A phenylalanine, whose flat, nonpolar ring can be covered by a partner's side chains, is the landmark of this site on a calponin-homology (CH) domain-containing protein from Hexacorallia. The binder is a nanobody, numbered sequentially along its chain rather than by an antibody scheme. All structures here are models, and computation, not experiment, decides whether a change strengthens, weakens or maintains binding.

Target: MAFRPFHPSAADSKGKMASKWDKETARDICAWIQRATGESVPSDDPTSFAETLNDGQTLCKLANQIKPGAIKKINKMKMPFHKMENIGWFSDFLREYGVQAEYIFVTVDLYEKQNVPQVLIALKWLKIESEKKGVKL

Starting nanobody: DVQLQASGGGSVQAGGSLRLSCVASQNIFNLNIWGWYRQVPGSQRERVALIYNNEIYYAGSVEGRFTISRDNAKNSIYLQMNNLKPEDSAVYYCRAENYGFYWGQGTQVTVSS

Modelled complex:
Amino acid sequence: MAFRPFHPSAADSKGKMASKWDKETARDICAWIQRATGESVPSDDPTSFAETLNDGQTLCKLANQIKPGAIKKINKMKMPFHKMENIGWFSDFLREYGVQAEYIFVTVDLYEKQNVPQVLIALKWLKIESEKKGVKL
Amino acid sequence: DVQLQASGGGSVQAGGSLRLSCVASQNIFNLNIWGWYRQVPGSQRERVALIYNNEIYYAGSVEGRFTISRDNAKNSIYLQMNNLKPEDSAVYYCRAENYGFYWGQGTQVTVSS
């Protein structure tokens, strides 16, 4: 059996993402994001979910609703450099806020859709952590 | 699991040059994203240079003056900083990602006018 080098292409990863997609959690998380940021995120499909969050802007806005001032600047430009910087700031925020390392995602999980279920897991645990800290959105 | 050590900071007059190094504790072939960041007190860390797979990007404020590079044999990336300006004064950090993300400790760069 081959290890990760034989691991599936983007199309194959999409198929695995769909089979792992927790629609109930996704609906809850997308509703939460909309309450916090006003932004609508599709919940039924991991590809549409990831595409909507791809530039990291909504995620950075969510962080600032949870902890005002957490991310002082959010890039608005749509170039890879800026999108990935936004995503990285959000991933840094997850760690700093207390989300455990096993639930955090890395830039390519979202930006290249290599593990969109992990992004959902991170948001679920961010919500849990925020509620423990008394944050009401 | 990956440890990063950044070095090469120091003091230099405006117009001068410095070369920063960041050494990884493990083989960097698995690291998809490498970056140099800088931070002044009271501000968030900002990215100044990025290697994304084989593509290289720079912040507009340093483009043409800074050059990021890597040496896979030495598990290292570098930031060559030329024509330094007082505005470049900051603590510089390297950051890398594979299945996790990792920060190096900062190295201070001070550019006097």
């Amino acid at each position: 059996m081959a290890f990760r080098p034989f691991h599936p292409s983007a199309a194959d990863s999409k198929g695995k993402m769909a089979s792992k997609w927790d629609k109930e959690t996704a609906r809850d998380i997308c509703a939460w994001i909309q309450r916090a940021t006003g932004e609508s995120v599709p919940s039924d499909d991991p590809t549409s979910f990831a595409e909507t969050l791809n530039d990291g802007q909504t995620l950075c806005k969510l962080a600032n609703q949870i902890k005002p001032g957490a991310i002082k600047k959010i890039n608005k430009m749509k170039m890879p450099f800026h999108k990935m910087e936004n995503i990285g700031w959000f991933s840094d925020f997850l760690r700093e806020y207390g989300v455990q390392a096993e639930y955090i995602f890395v830039t390519v999980d979202l930006y290249e859709k290599q593990n969109v279920p992990q992004v959902l897991i991170a948001l679920k645990w961010l919500k849990i952590e925020s509620e423990k800290k008394g944050v009401k959105l | 699991d990956v440890q990063l050590q950044a070095s090469g900071g120091g003091s230099v007059q405006a117009g001068g040059s410095l070369r920063l190094s960041c050494v990884a504790s493990q083989n960097i072939f698995n690291l998809n994203i490498w970056g140099w960041y800088r931070q002044v007190p009271g501000s968030q860390r900002e990215r100044v240079a990025l290697i994304y797979n084989n593509e290289i990007y720079y912040a507009g404020s340093v483009e043409g003056r800074f050059t990021i590079s890597r040496d896979n044999a030495k598990n290292s990336i570098y930031l060559q900083m030329n024509n330094l300006k007082p505005e470049d004064s900051a603590v510089y950090y390297c950051r890398a990602e594979n299945y996790g993300f990792y920060w190096g400790q900062g190295t201070q760069v001070t550019v006097s006018s």

That phenylalanine is the target's F81, and the binder surrounds it with R47, L50, Y57 and A59. Nearby, binder Y52 lies against the target's M84, Y111 and E112. In the binder's CDR3 loop, R95 forms a salt bridge with target D92, E97 hydrogen-bonds to target T107, and F101 rests against target S91, D92, R95 and I104. Note that both chains have an R95.

Changes are always to the binder. Each mutant is built on and compared with the baseline, the best design so far, and its changes are dropped unless it becomes the new baseline.

## Mutant 1

Y58R, N98A and Y99H together are expected to reduce affinity. Position 58 only grazes target F81, and positions 98 and 99 graze target V106, before and after. A faint contact with target R4 disappears, as does binder R47's hydrogen bond to the F81 backbone, but these small differences offer no clear explanation.

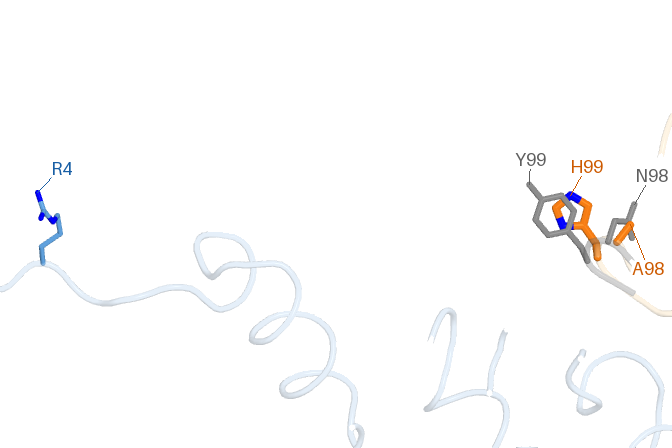
Y99H and N98A near target R4, with old side chains gray, new ones orange and target residues blue. Throughout, dashed lines are the polar contacts of just the one model drawn; the discussion ignores those that don't recur across predictions.

## Mutant 2

The pair Y58S and F101Y is predicted to be very damaging. Position 58 stays peripheral. The new tyrosine still meets target S91 and R95, but loses D92, I104 and the backbone hydrogen bond to R95. Binder W103 also loses its hydrogen bond to target D92. The added hydroxyl may fit poorly in this snug space.

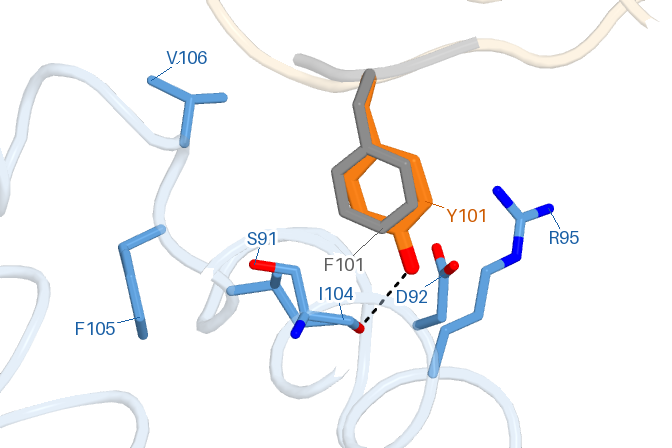
F101Y with target S91, D92, R95 and I104.

## Mutant 3

With L50Y, R95D and E97Q, affinity is expected to fall sharply. Aspartate cannot replace arginine in the salt bridge, since target D92 is itself negative. Binder Y50 hardly reaches target F81, and Q97 bonds to target T107 but no longer to its backbone. The nanobody shifts, and its R45 pairs with D92 instead.

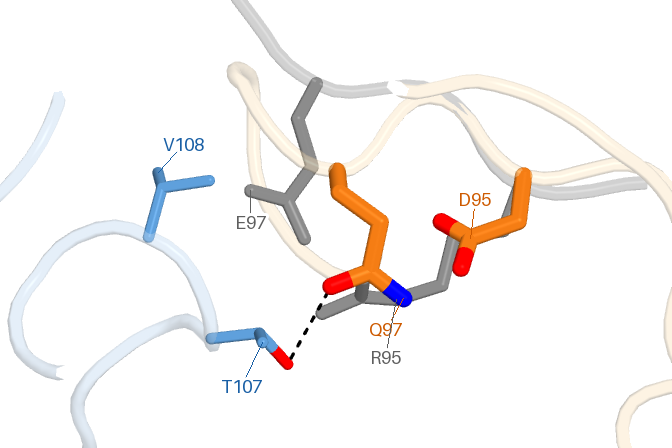
E97Q and R95D near target T107 and V108, with the old binder overlaid on the new pose.

## Mutant 4

Combining Y52R, A59L and Y99I is predicted to do severe damage. No reliable binding arrangement emerges, so the new contacts are unknown. Arginine removes a ring that lay against target M84 and Y111, and leucine might crowd target F81, but either explanation is conjecture.

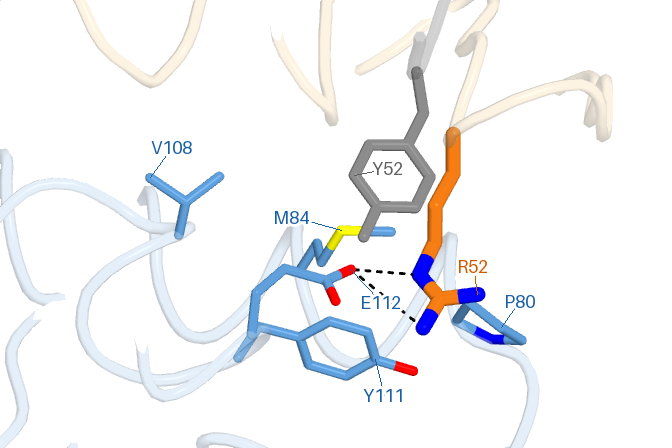
Y52R with target M84, Y111 and E112.

## Mutant 5

A large drop in affinity is expected from R95Y, Y99M and F101Y. Neither new tyrosine holds a lasting contact, and M99 merely brushes target F6, H7 and P8. Binder W103 also leaves target D92. Binder R45 again pairs with that aspartate, apparently a poor substitute for the original cluster of contacts.

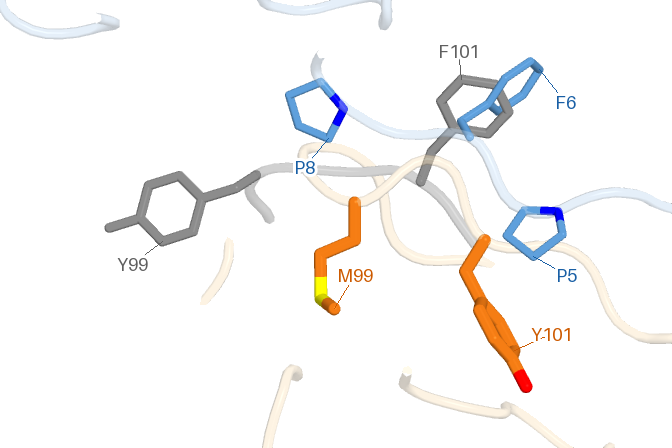
F101Y and Y99M near target P5, F6 and P8, with the old binder overlaid on the new pose.

## Mutant 6

I33P, L50R and Y57V are predicted to be highly damaging as a set. The model cannot place this mutant with confidence. In the baseline, I33 touches target T107, while L50 and Y57 cover target F81. Adding charge and removing a ring plausibly spoils that nonpolar cover, and proline may distort CDR1.

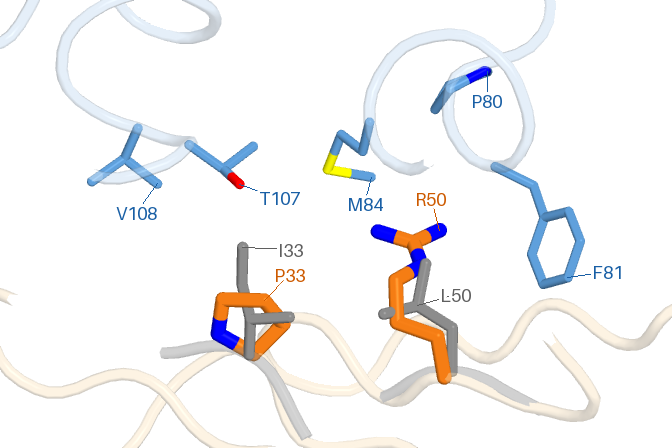
I33P and L50R near target F81, M84 and T107, overlaid on the baseline's pose.

## Mutant 7

A59M with R95I is expected to reduce affinity greatly. Methionine keeps alanine's contact with target F81, but uncharged isoleucine gives up the salt bridge to target D92. The binder shifts, and its F101 also loses D92. The missing charge is the likelier cause, although the two changes are not separated.

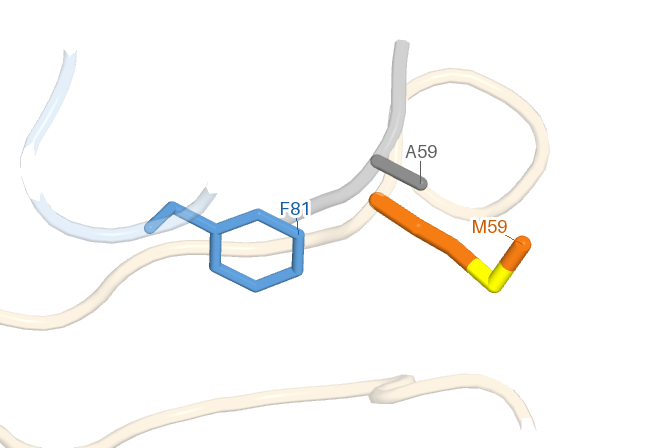
A59M beside target F81.

## Mutant 8

For Y52H and N98M, the expectation is reduced affinity. Histidine preserves tyrosine's contacts with target M84, Y111 and E112, including the hydrogen bond to E112, and position 98 still just skims target V106. The contacts explain little, though a smaller, more polar ring may cover this patch less well.

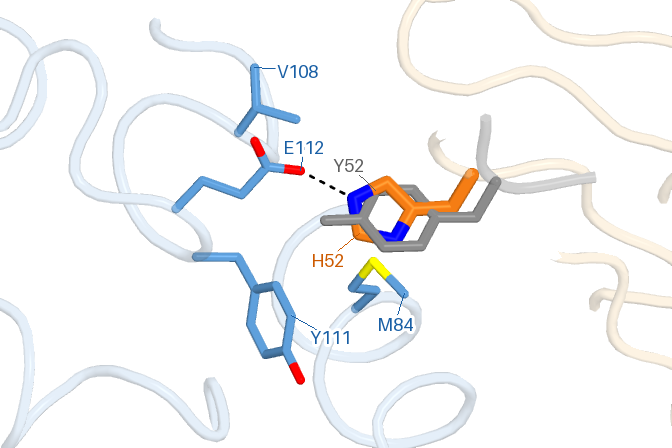
Y52H with target M84, V108, Y111 and E112.

## Mutant 9

Y52F and Y99F are predicted to be tolerated, leaving the baseline in place. Binder F52 loses the hydrogen bond to target E112 but keeps the ring's contacts and adds target V108, while F99 stays marginal. This suggests that the ring at 52 matters more than its hydroxyl. Binder R47's bond to the target F81 backbone vanishes here too, so its loss alone probably does not explain the earlier declines.

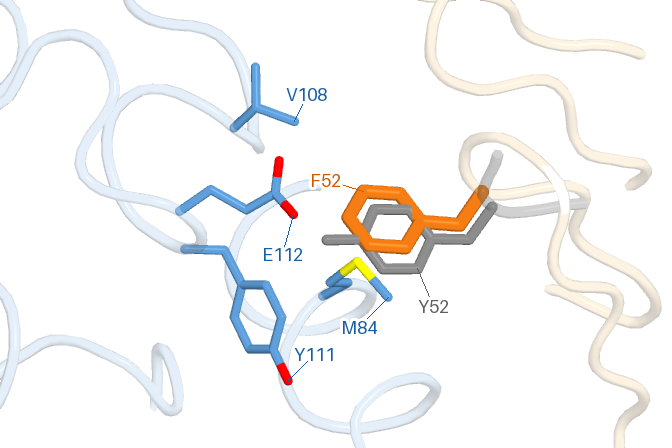
Y52F with target M84, V108, Y111 and E112.

## Mutant 10

Together, L31I and G100Y are expected to enhance affinity. Position 31 in CDR1 has no persistent target contact either way. Glycine 100 only grazed target V106, whereas tyrosine lays a broad side chain against target R4 and A101. That added surface is the probable source of the gain. Both changes enter the baseline.

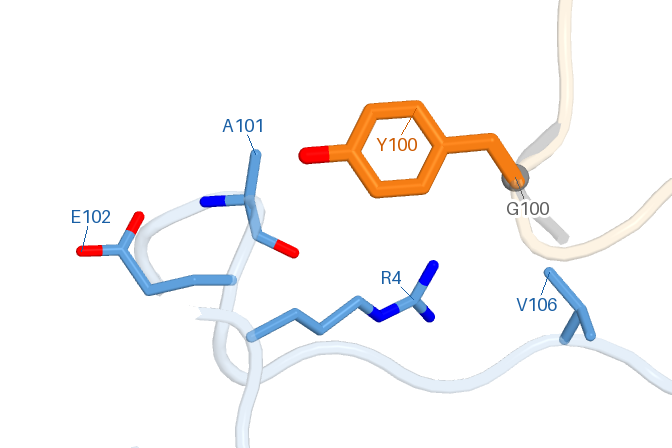
G100Y with target R4, A101 and V106.

## Mutant 11

Heavy damage is predicted for Y52S, R95W and Y99W. Little S52 retains target M84 but loses Y111 and E112, and W95 abandons the salt bridge. Binder R45 moves to target D92, which brings it near the like charge of target R95. W99 exchanges a backbone hydrogen bond to target R4 for contact with H7 and P8.

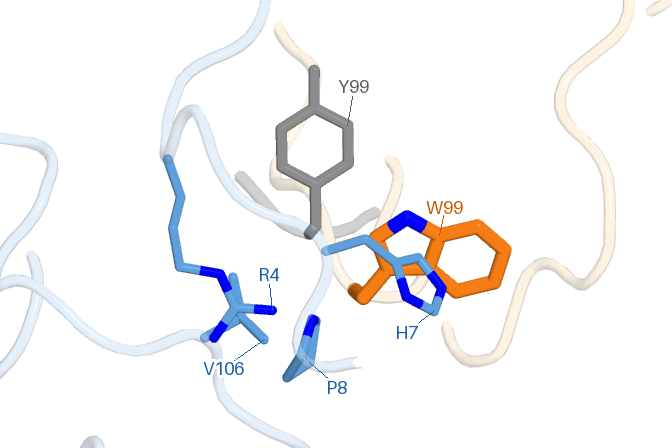
Y99W with target R4, H7 and P8.

## Mutant 12

Y58Q, E97A and F101I are expected to weaken binding substantially. The modelled placement is too uncertain to read contacts from. Alanine cannot reproduce glutamate's hydrogen bonding to target T107, and branched isoleucine may not fill the space that a flat ring occupied beside target I104 and V106.

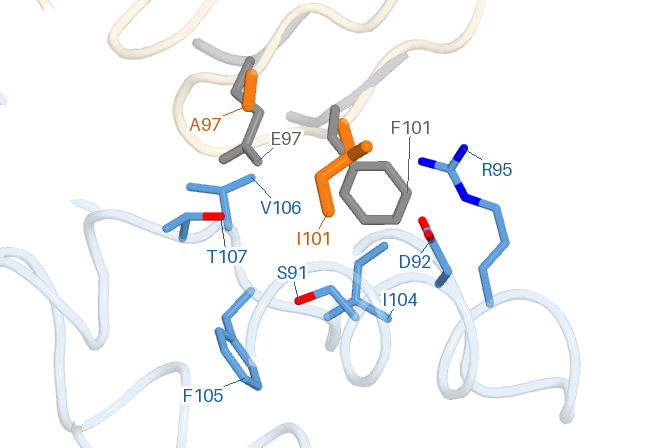
F101I and E97A near target I104, V106 and T107, overlaid on the baseline's pose.

## Mutant 13

The set L50N, N53S and F101W is predicted to be strongly damaging. Polar N50 scarcely meets target F81, and position 53 remains at the fringe of target E112. Tryptophan keeps most of phenylalanine's neighbors but loses target D92 and the backbone bond to target R95. Both a thinner cover on F81 and an oversized ring could contribute.

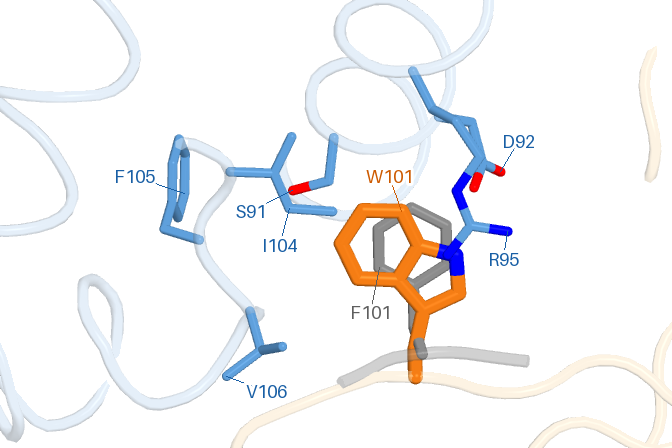
F101W with target S91, D92, R95 and I104.

## Mutant 14

Affinity is expected to drop steeply with R95N and Y99G. Short, neutral asparagine loses the salt bridge to target D92, and position 99 loses its backbone bond to target R4. The binder moves, and its F101 parts from target R95. The arginine may therefore help position neighboring residues as well as supply charge.

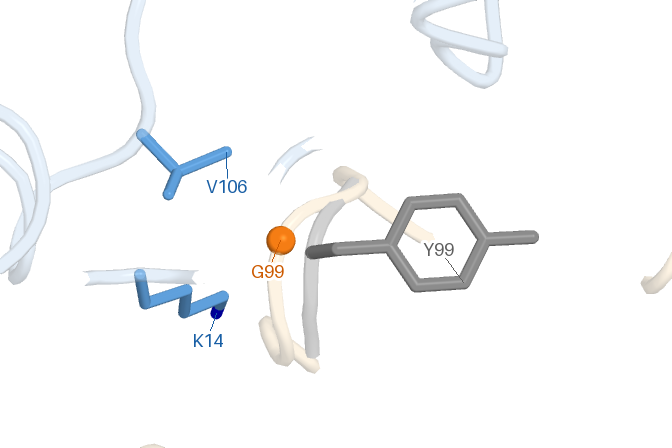
Y99G near target K14 and V106, with the old binder overlaid on the new pose.

## Mutant 15

Y57F plus Y99W is predicted to leave affinity about unchanged, and the baseline stays. Binder F57 still lies against target F81, so the hydroxyl seems dispensable. W99 keeps the backbone bond to target R4 and adds contact with H7. Its tolerance here points to Y52S or R95W as the trouble in mutant 11.

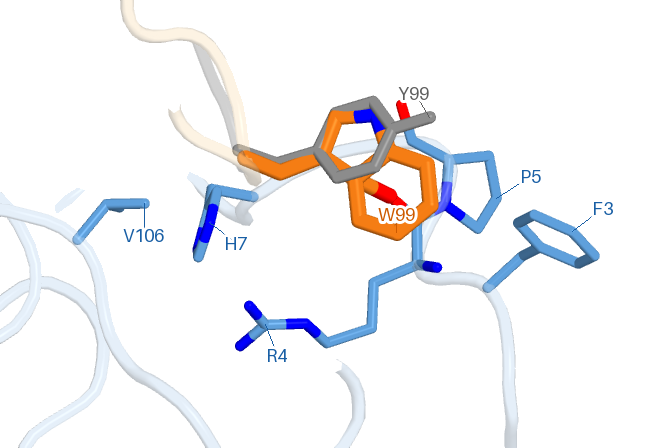
Y99W with target R4, P5 and H7.

## Mutant 16

Introducing N53Y and E97Y is expected to cut affinity severely. Y53 finds no stable partner, and Y97 trades hydrogen bonding with target T107 for contact with F81. The nanobody is displaced, its I33 also moving from T107 to F81. The glutamate probably helps hold the binder in register.

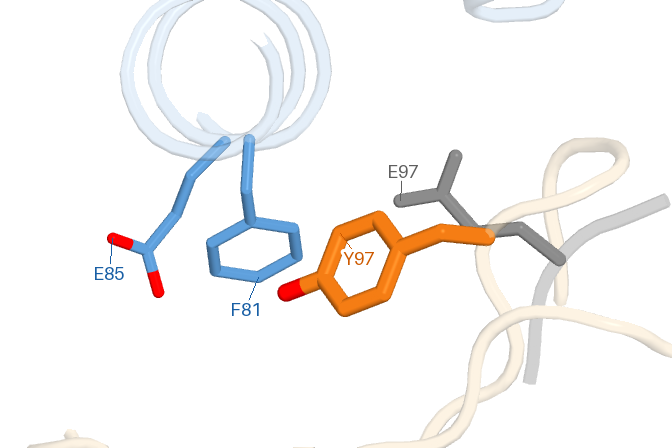
E97Y near target F81 and E85, with the old binder overlaid on the new pose.

## Mutant 17

The combination I33L, N53L and Y99K is predicted to be advantageous. L33 keeps target T107 but releases M84, L53 sits against target E112 where asparagine hardly reached, and K99 gives up the backbone bond to target R4. Binder N32 and Y52 gain contact with target V108, and Y52 with T107 too. Closer packing on this patch may explain the gain, though no single change can be credited. All three join the baseline.

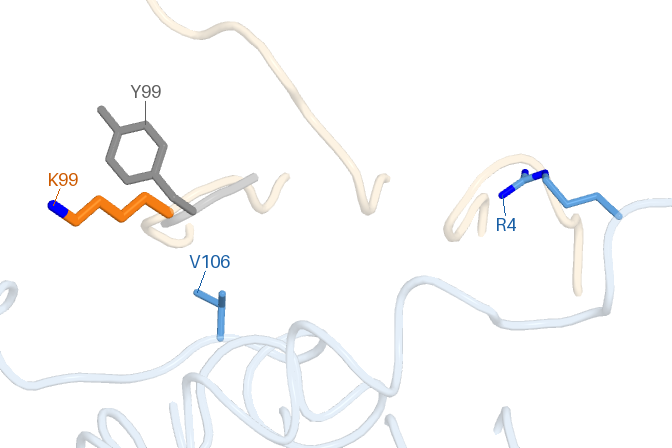
Y99K with target R4 and V106.

## Mutant 18

N32R with F101Y is predicted to be deeply damaging. Position 32 keeps its contact with target V108, but Y101 retains only V106, losing target S91, R95 and I104. Binder Y52 also leaves target T107 and V108, and L53 leaves E112. The hydroxyl at 101 is again suspect, although it is never tested alone.

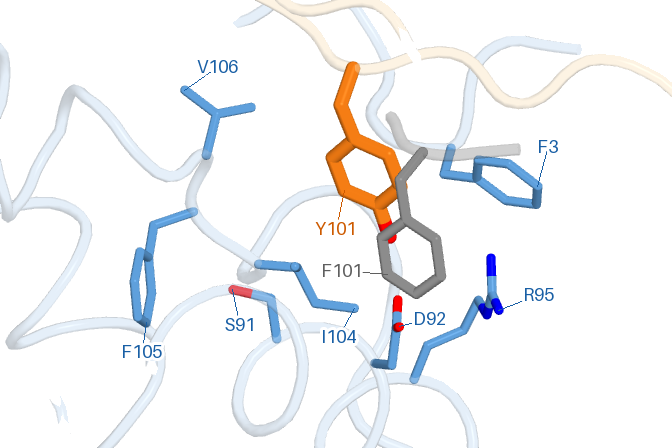
F101Y with target S91, R95, I104 and V106.

## What the target wants

The best design is mutant 17, carrying L31I, I33L, N53L, Y99K and G100Y. Its modelled interface is confident, and it is expected to bind far better than the starting nanobody.

Final nanobody: DVQLQASGGGSVQAGGSLRLSCVASQNIFNINLWGWYRQVPGSQRERVALIYLNEIYYAGSVEGRFTISRDNAKNSIYLQMNNLKPEDSAVYYCRAENKYFYWGQGTQVTVSS

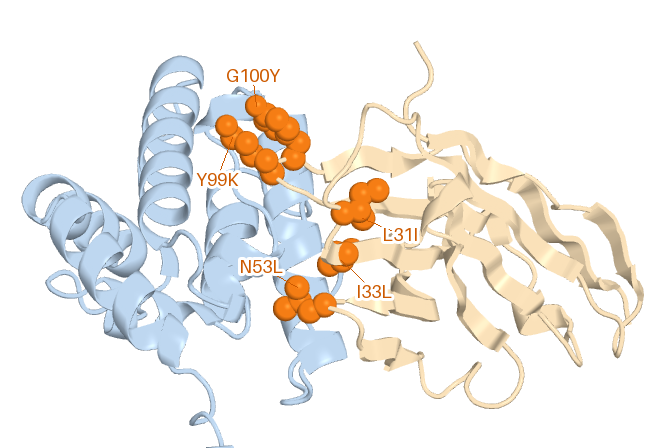
The final complex, with the target pale blue, the binder pale orange and the side chains that differ from the start as orange spheres.

The predictions favor keeping three CDR3 residues: R95 to pair with target D92, E97 to hydrogen-bond with target T107, and F101 to sit among target S91, R95, I104 and V106. Every mutant that replaces one of them fares much worse, though always with other changes present. The binder's framework residues Q44, R45, R47 and W103 add hydrogen bonds, but are never varied.

Around target F81, the models favor nonpolar cover, with leucine at binder position 50 and tyrosine or phenylalanine at 57. Position 52 likewise suits tyrosine or phenylalanine, against target M84 and E112. The predicted gains come with added packing at the rim, including binder Y100 against target A101 and L53 against target E112, while position 99 accepts varied side chains. The changes to avoid, on these predictions, are removing the positive charge at 95 or the carboxylate at 97, putting polar residues at 50, shrinking the ring at 52, and enlarging or removing the ring at 101.